Nanobody substitutions against a bacterial endonuclease

The target was a bacterial endonuclease, or possibly one domain of it: MKPWYVYILRCADDTLYTGITNDLEMRLRTHAEGRGAKYTRGRLPVELLYREQATSRGEATRREMAIKRLPRQGKLALVGGQGG

The starting nanobody, numbered sequentially along its chain, was: QVQLQESGGGLVQPGGSLRLSCAASGRTENIILMGWFRQAPGKGREFVASIFLLSGGADYTDSVKGRFTISRDNAKNTMYLQMNNLKPEDTATYYCARLRVTGGPYTESHVSHWGQGTQVTVSS

Computed backbone of the complex, before any changes:
């Protein structure tokens, strides 16, 4: 079973995108090919800033929703704390 | 904070081989794509090769296909460039790079972190 991740990308316009996946590399390739989310189309290249593993897809979805509610500074604080 | 350090450059004769290494340190857990660029005197940095660290999927500029092989050892956080059948036109400073992911050809504008560079000189 591949683990689920919640992740944050930095887009070319310096905005942040939050998503979930069970295959980070394939998901980033999908974004890069313009077949990812509408938000990331036209905002390439993208950079992975953050990932956290979730115990299930359901946990990943709940965590994704929580992260999306954070203001930009909250998302950046999460990114900065990851290396700690 | 990602730090990249190249090694393995040197002087070789035409037809010779070198293996470059790039050790990554710091916050390496979010690195997905790495590559090599090179800069000959008086030129910009040009793409040589890239590798997706998880799958090992690689891409190369046309002039090095069949002669250079990019690889990685994820346990050591190290990427390699095996350079065979070297030619004088391969003479350059070689840079390890962390790349942002895009669908197009890679250029230096897609690099988020650079190494310090290692010199490769191919001459008689």
């Amino acid at each position: 079973m591949k683990p689920w991740y919640v992740y944050i990308l930095r887009c070319a316009d310096d905005t942040l995108y939050t998503g979930i996946t069970n295959d980070l590399e394939m998901r980033l390739r999908t974004h890069a090919e313009g077949r990812g989310a509408k938000y990331t189309r036209g905002r390439l290249p993208v950079e992975l800033l953050y990932r956290e593993q979730a115990t299930s897809r359901g946990e990943a979805t709940r965590r994704e929703m929580a992260i999306k509610r954070l203001p930009r500074q909250g998302k950046l604080a999460l990114v900065g704390g990851q290396g700690g | 904070q990602v730090q990249l350090q190249e090694s393995g450059g040197g002087l070789v004769q035409p037809g010779g081989s070198l293996r470059l290494s790039c050790a990554a340190s710091g916050r390496t857990e979010n690195i997905i794509l790495m590559g090599w660029f090179r800069q000959a005197p008086g030129k910009g940095r040009e793409f040589v090769a890239s590798i997706f660290l998880l799958s090992g999927g690689a891409d190369y500029t046309d002039s090095v296909k069949g002669r250079f092989t990019i690889s990685r050892d994820n346990a050591k956080n190290t990427m390699y460039l095996q350079m065979n059948n070297l030619k004088p036109e391969d003479t350059a400073t070689y840079y390890c790079a962390r790349l942002r992911v895009t669908g197009g050809p890679y250029t230096e504008s897609h690099v988020s972190h650079w190494g310090q560079g290692t010199q490769v000189t191919v001459s008689s």

All structures and binding effects described here were computed, not measured.

Looking at S55->D in CDR2, the predicted binding verdict was strongly unfavorable against the starting design. S55 had hydrogen bonded to target E25 and R29, and its backbone had also bonded to E25. The mutant could not be placed on the target with confidence, so its contacts were unknown. A negative charge beside the E25 carboxylate probably brought repulsion where the serine hydroxyl had been a suitable partner. S55 was kept.

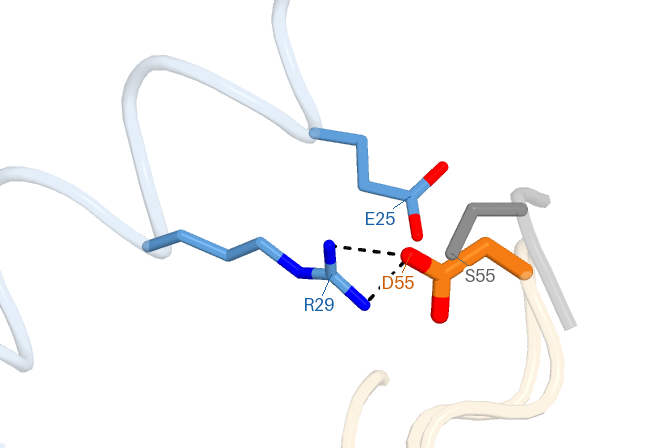
S55->D is shown with target E25 and R29, the old side chain in gray, the new one in orange and the target's residues in blue. These views use one predicted model apiece and draw its polar contacts as dashes; a bond that most other predictions lack is treated as absent in the text.

F52->D, also in CDR2, was worth a look because it impaired predicted binding relative to the starting design. The F52 ring had rested against target E25 and R29, whose side chains offer stretches of hydrocarbon beneath their charged tips. This mutant also lacked a reliable pose. Aspartate presumably could not replace the broad surface of the ring, and its charge may have repelled E25. The substitution was dropped.

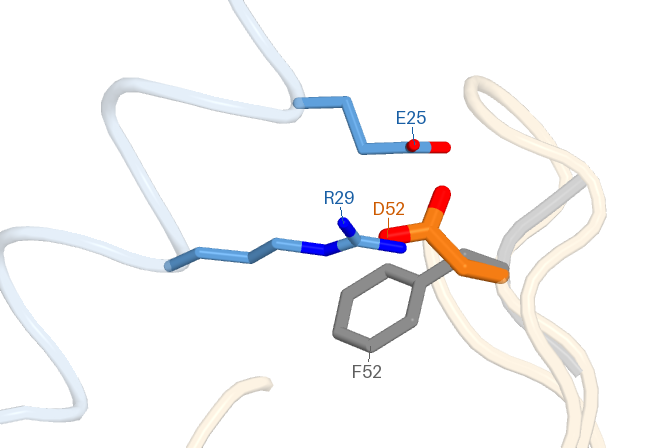
The F52->D mutant is laid onto the earlier design's pose, with target E25 and R29.

According to the prediction, the G57->D mutant bound the target far better than the starting design. G57, in CDR2, had only grazed target R29. The aspartate packed against that arginine and formed a salt bridge with it, which likely explained the gain: a position with no side chain now supplied a complementary charge. This mutant became the best design so far.

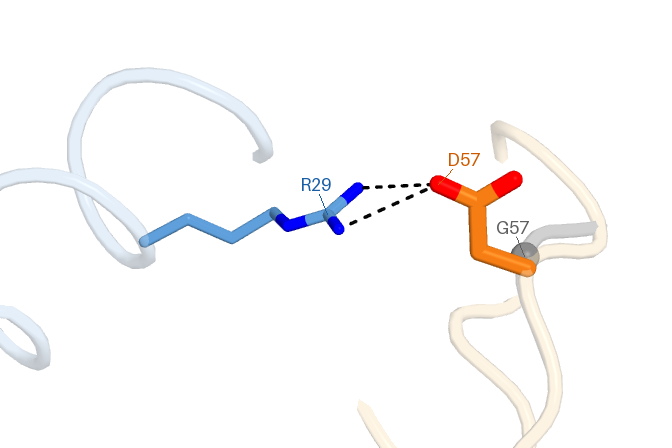
G57->D is shown with target R29.

For E29->K in CDR1, the computed verdict on binding was unfavorable compared with the best design so far. The lysine preserved the hydrogen bond from the binder's backbone to target R51 and added packing on target Q82, but binder R27 lost its bond to the Q82 backbone. Reversing the charge near R51 may have made the electrostatics less suitable. E29 stayed.

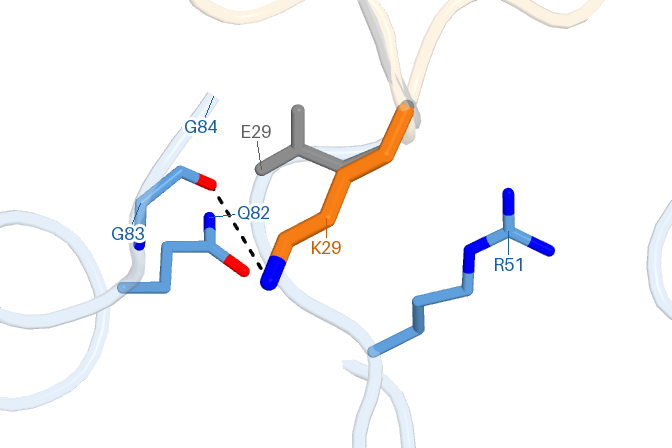
E29->K is shown with target R51, Q82, G83 and G84.

R27->F in CDR1 deserved a look because it weakened modelled binding. R27 had hydrogen bonded to the backbone of target V79 and Q82 and lain against Q82 and G84, at the end of the chain. Phenylalanine has no side-chain donor for backbone carbonyls, and it made no lasting contact. Binder R98 also lost its salt bridge to target E47 and its bond to the target L48 backbone, so the cost may have extended beyond CDR1. The arginine was retained.

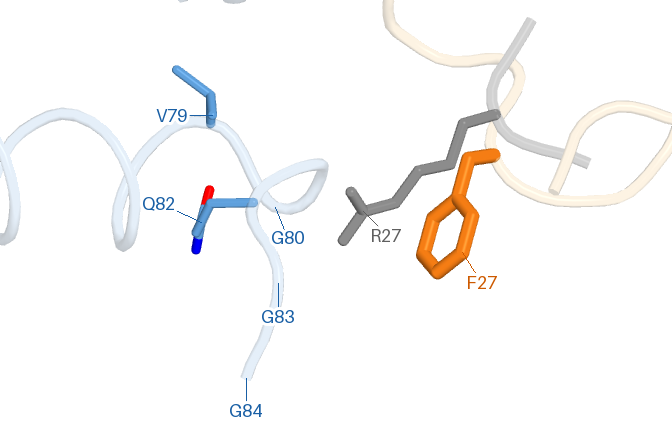
R27->F is shown with target V79, G80, Q82, G83 and G84.

The H110->I mutant, altered in CDR3, was predicted to bind worse than the best design so far. H110 had packed on P45 in a target loop, whereas the isoleucine did not settle against the target. Binder R98 again let go of target E47 and L48, and binder R27 of target Q82. The flat histidine ring may have suited the proline, or supported the shape of CDR3, better than a branched side chain. H110 was left in place.

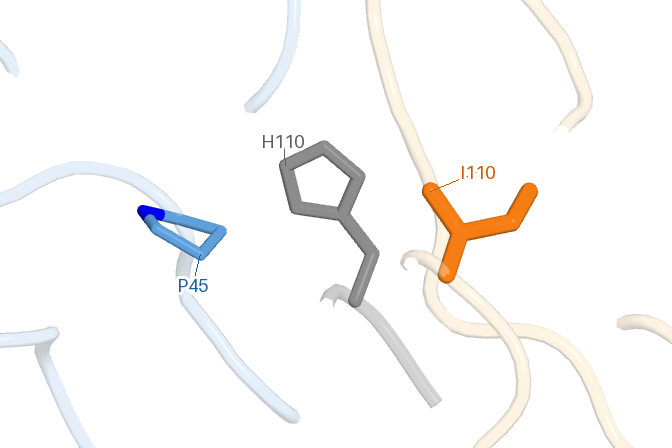
H110->I is shown with target P45.

Looking at R98->S in CDR3, the predicted effect on binding was unfavorable. R98 had reached a target strand, forming a salt bridge with E47 and a hydrogen bond to the L48 backbone. Serine, short and uncharged, kept neither. Binder N30 and I32 also came away from target L48, and binder R27 from target Q82. New contacts from binder N30 to the target R51 backbone and from binder V101 to target R29 apparently did not compensate, and the mutant was set aside.

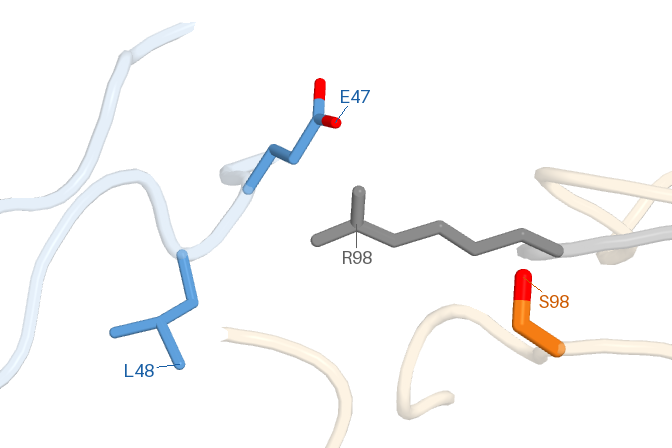
R98->S is shown with target E47 and L48.

T102->I in CDR3 was worth examining because it reduced predicted binding. T102 had packed on target P45, but the isoleucine left the proline and only brushed target A32. Binder R98 lost its hold on target E47 and L48, and binder N30 its packing on L48. Meanwhile, binder N30, L53 and L54 picked up contacts with target R51, E25 and L24, respectively. The larger nonpolar side chain seemed to rearrange the interface at the expense of the strand contacts. It was not carried forward.

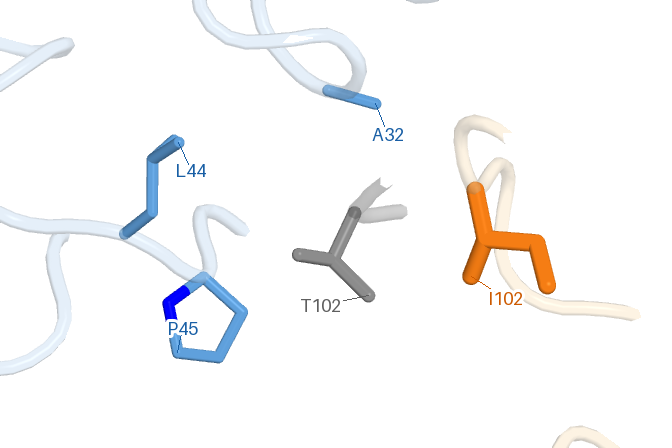
T102->I is shown with target A32, L44 and P45.

According to the prediction, the F52->L mutant bound far worse than the best design so far. Leucine still packed on target E25 but no longer on R29. Hydrogen bonds were also lost from binder R27, R98 and V101 to the backbone of target Q82, L48 and V46, respectively. Hydrophobic character alone was apparently insufficient here, and the ring's ability to span E25 and R29 may have steadied the whole interface. F52 remained.

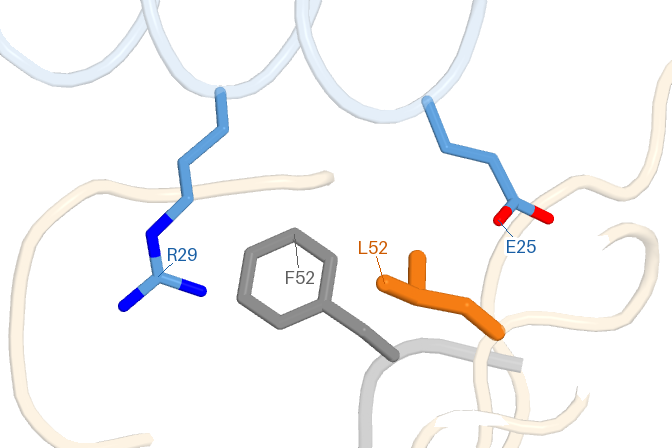
F52->L is shown with target E25 and R29.

For I32->T in CDR1, the modelled binding verdict was strongly unfavorable. I32 had packed on target E25, L28 and L48, between a helix and a strand. Threonine still touched the leucines but lost E25. Binder V101 moved off target L28 and onto A32, and binder R98 gained packing on target E47. Putting a smaller side chain with a hydroxyl against leucines probably weakened a hydrophobic cluster. The isoleucine was kept.

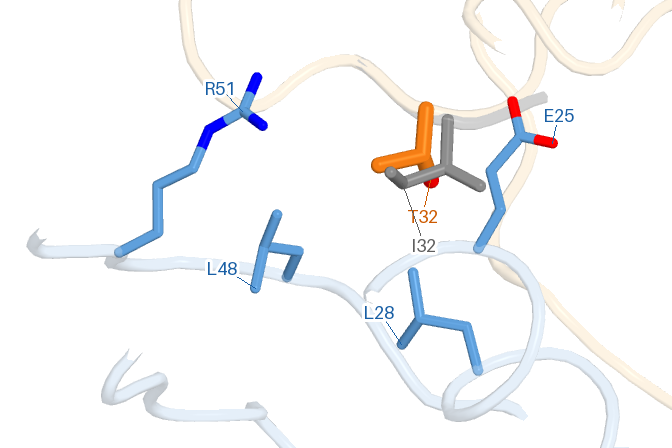
I32->T is shown with target E25, L28, L48 and R51.

T102->N merited a look because it left predicted binding about the same. Asparagine packed on target P45 as threonine had, and binder R98 added packing on target E47. Set beside the isoleucine mutant, this suggested that the position accepted modest polar side chains that stayed against the proline. With no clear gain, T102 was retained.

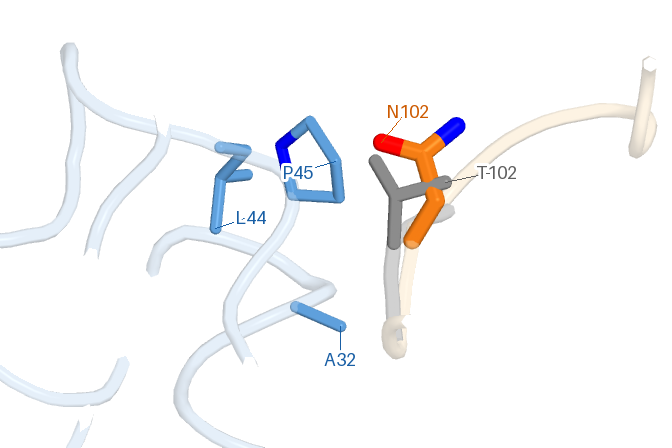
T102->N is shown with target A32, L44 and P45.

The F52->G mutant was computed to bind far worse than the best design so far. With the ring gone, the position scarcely reached target E25 and the pose shifted. The salt bridges from binder D57 to target R29 and from binder R98 to target E47 broke, and binder N30 left target L48. Fresh contacts with target L24, E25 and R29 did not appear to make up for this. Like the other substitutions here, it pointed to a need for the ring, and it was discarded.

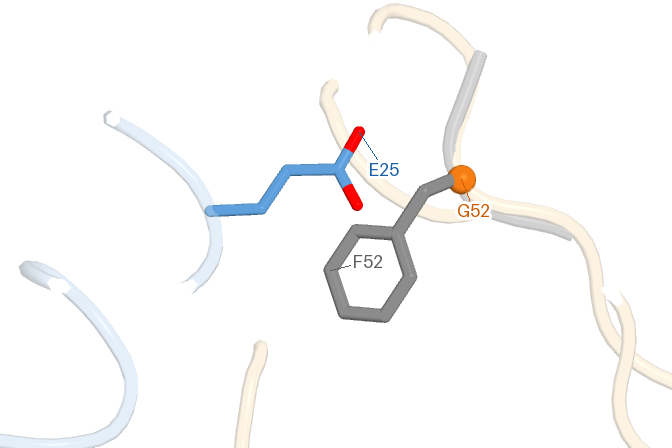
F52->G is shown with target E25, with the old binder laid onto the new pose.

Looking at L54->I in CDR2, the predicted binding verdict was neutral. Both isomers packed on target E25, and the mutant also showed a hydrogen bond from its backbone to E25, as the starting design had. Moving the branch point altered neither charge nor overall size, which may be why it mattered so little. L54 stayed for the next mutant.

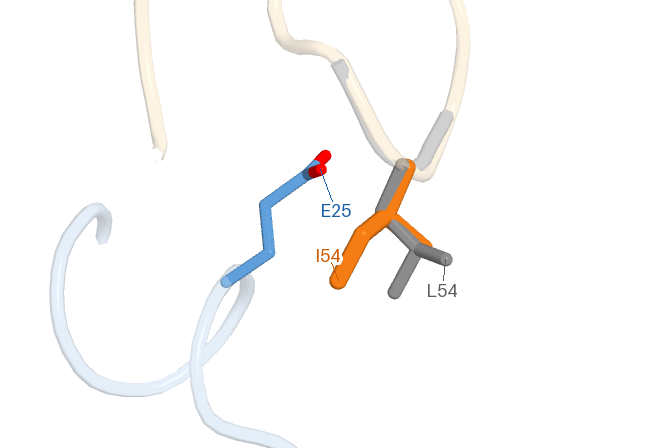
L54->I is shown with target E25.

N30->V in CDR1 was worth a look because it improved modelled binding. N30 had packed on target L48 and hydrogen bonded to R51 and the L49 backbone. Valine gave up those bonds and packed on both L48 and L49. Binder R27 switched from the target Q82 backbone to that of L49, while binder E29 and R98 gained packing on target R51 and E47, respectively. A compact nonpolar side chain probably suited the leucines better, with R27 taking over the backbone bond. This mutant, carrying D57 and V30, became the best design so far.

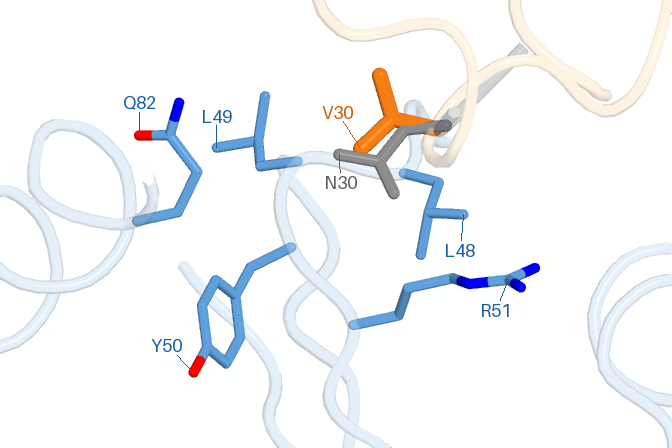
N30->V is shown with target L48, L49, Y50, R51 and Q82.

According to the prediction, the V101->L mutant, altered in CDR3, bound better than the best design so far. Leucine preserved the packing on target L28 and the backbone-to-backbone hydrogen bond with target V46, but no longer touched target A32. Packing was also lost from binder I32, R100 and H110 to target E25, E47 and P45, respectively. The longer side chain may have fitted L28 more snugly, though the contacts did not explain the gain. L101 was carried forward with D57 and V30.

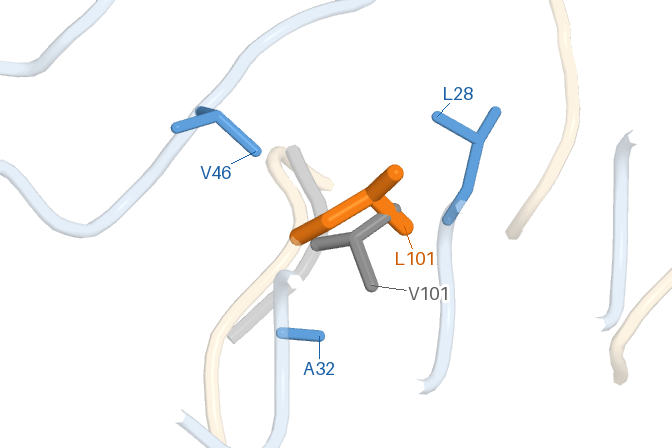
V101->L is shown with target L28, A32 and V46.

For L54->R, the computed binding verdict was favorable against the best design so far. Arginine kept both the packing on target E25 and the bond from the binder's backbone to it. Binder I32 gained contact with target L24, and binder H110 returned to target P45. Since isoleucine had changed little here, the positive charge near E25 was a plausible cause, although no salt bridge appeared. R54 joined the substitutions carried forward.

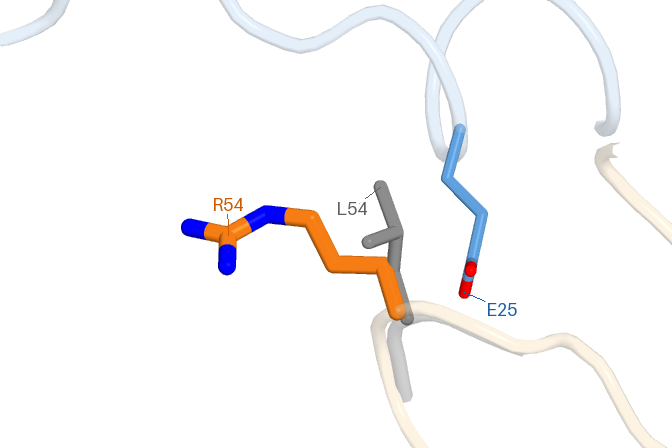
L54->R is shown with target E25.

L53->F in CDR2 deserved a look because it hardly moved predicted binding. Leucine and phenylalanine both only skimmed target E25, and the sole difference elsewhere was packing of binder L101 on target A32. The ring seemed to find little target surface to cover from this position, so L53 was kept.

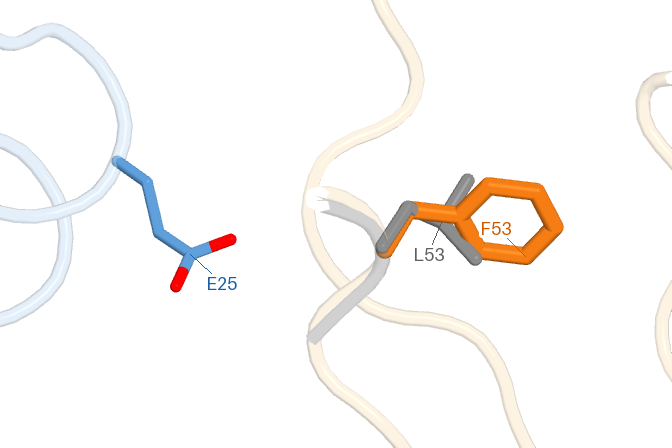
L53->F is shown with target E25.

The best design overall combined G57->D, N30->V, V101->L and L54->R. It was predicted to bind far better than the starting nanobody, with a confidently modelled interface. Its sequence was: QVQLQESGGGLVQPGGSLRLSCAASGRTEVIILMGWFRQAPGKGREFVASIFLRSGDADYTDSVKGRFTISRDNAKNTMYLQMNNLKPEDTATYYCARLRLTGGPYTESHVSHWGQGTQVTVSS

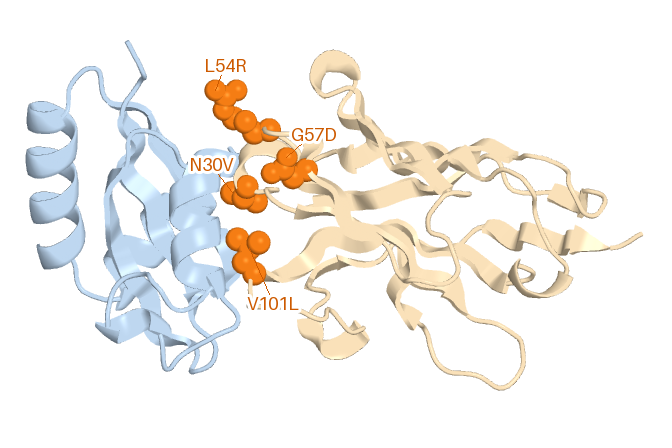
The whole final complex is shown with the target in pale blue, the binder in pale orange and the side chains that differ from the start as orange spheres.

The predictions favored a binder that gripped both the target helix carrying E25, L28 and R29 and the neighboring stretch from P45 to R51. At the helix, they favored phenylalanine at binder position 52, serine over aspartate at 55, aspartate at 57 to pair with target R29, and arginine at 54 near target E25. Charge had to be placed precisely: aspartate helped at 57, even with E25 close by in the final model, but hurt at 52 and 55. Against target L28, L48 and L49, the preference was for aliphatic side chains, namely binder V30, I32 and L101.

Along the strands, the predictions favored binder R98 for its bonds to target E47 and the L48 backbone, R27 as a donor to the target backbone, and glutamate over lysine at 29, near target R51. Binder R100 also paired with target E47, though it was never varied. Beside target P45, histidine at 110 and threonine or asparagine at 102 were preferred to isoleucine. The changes to avoid, by these predictions, were removing the ring at binder position 52, putting acid at 55, making 32 smaller and polar, and disturbing the hold of R98 on the target strand.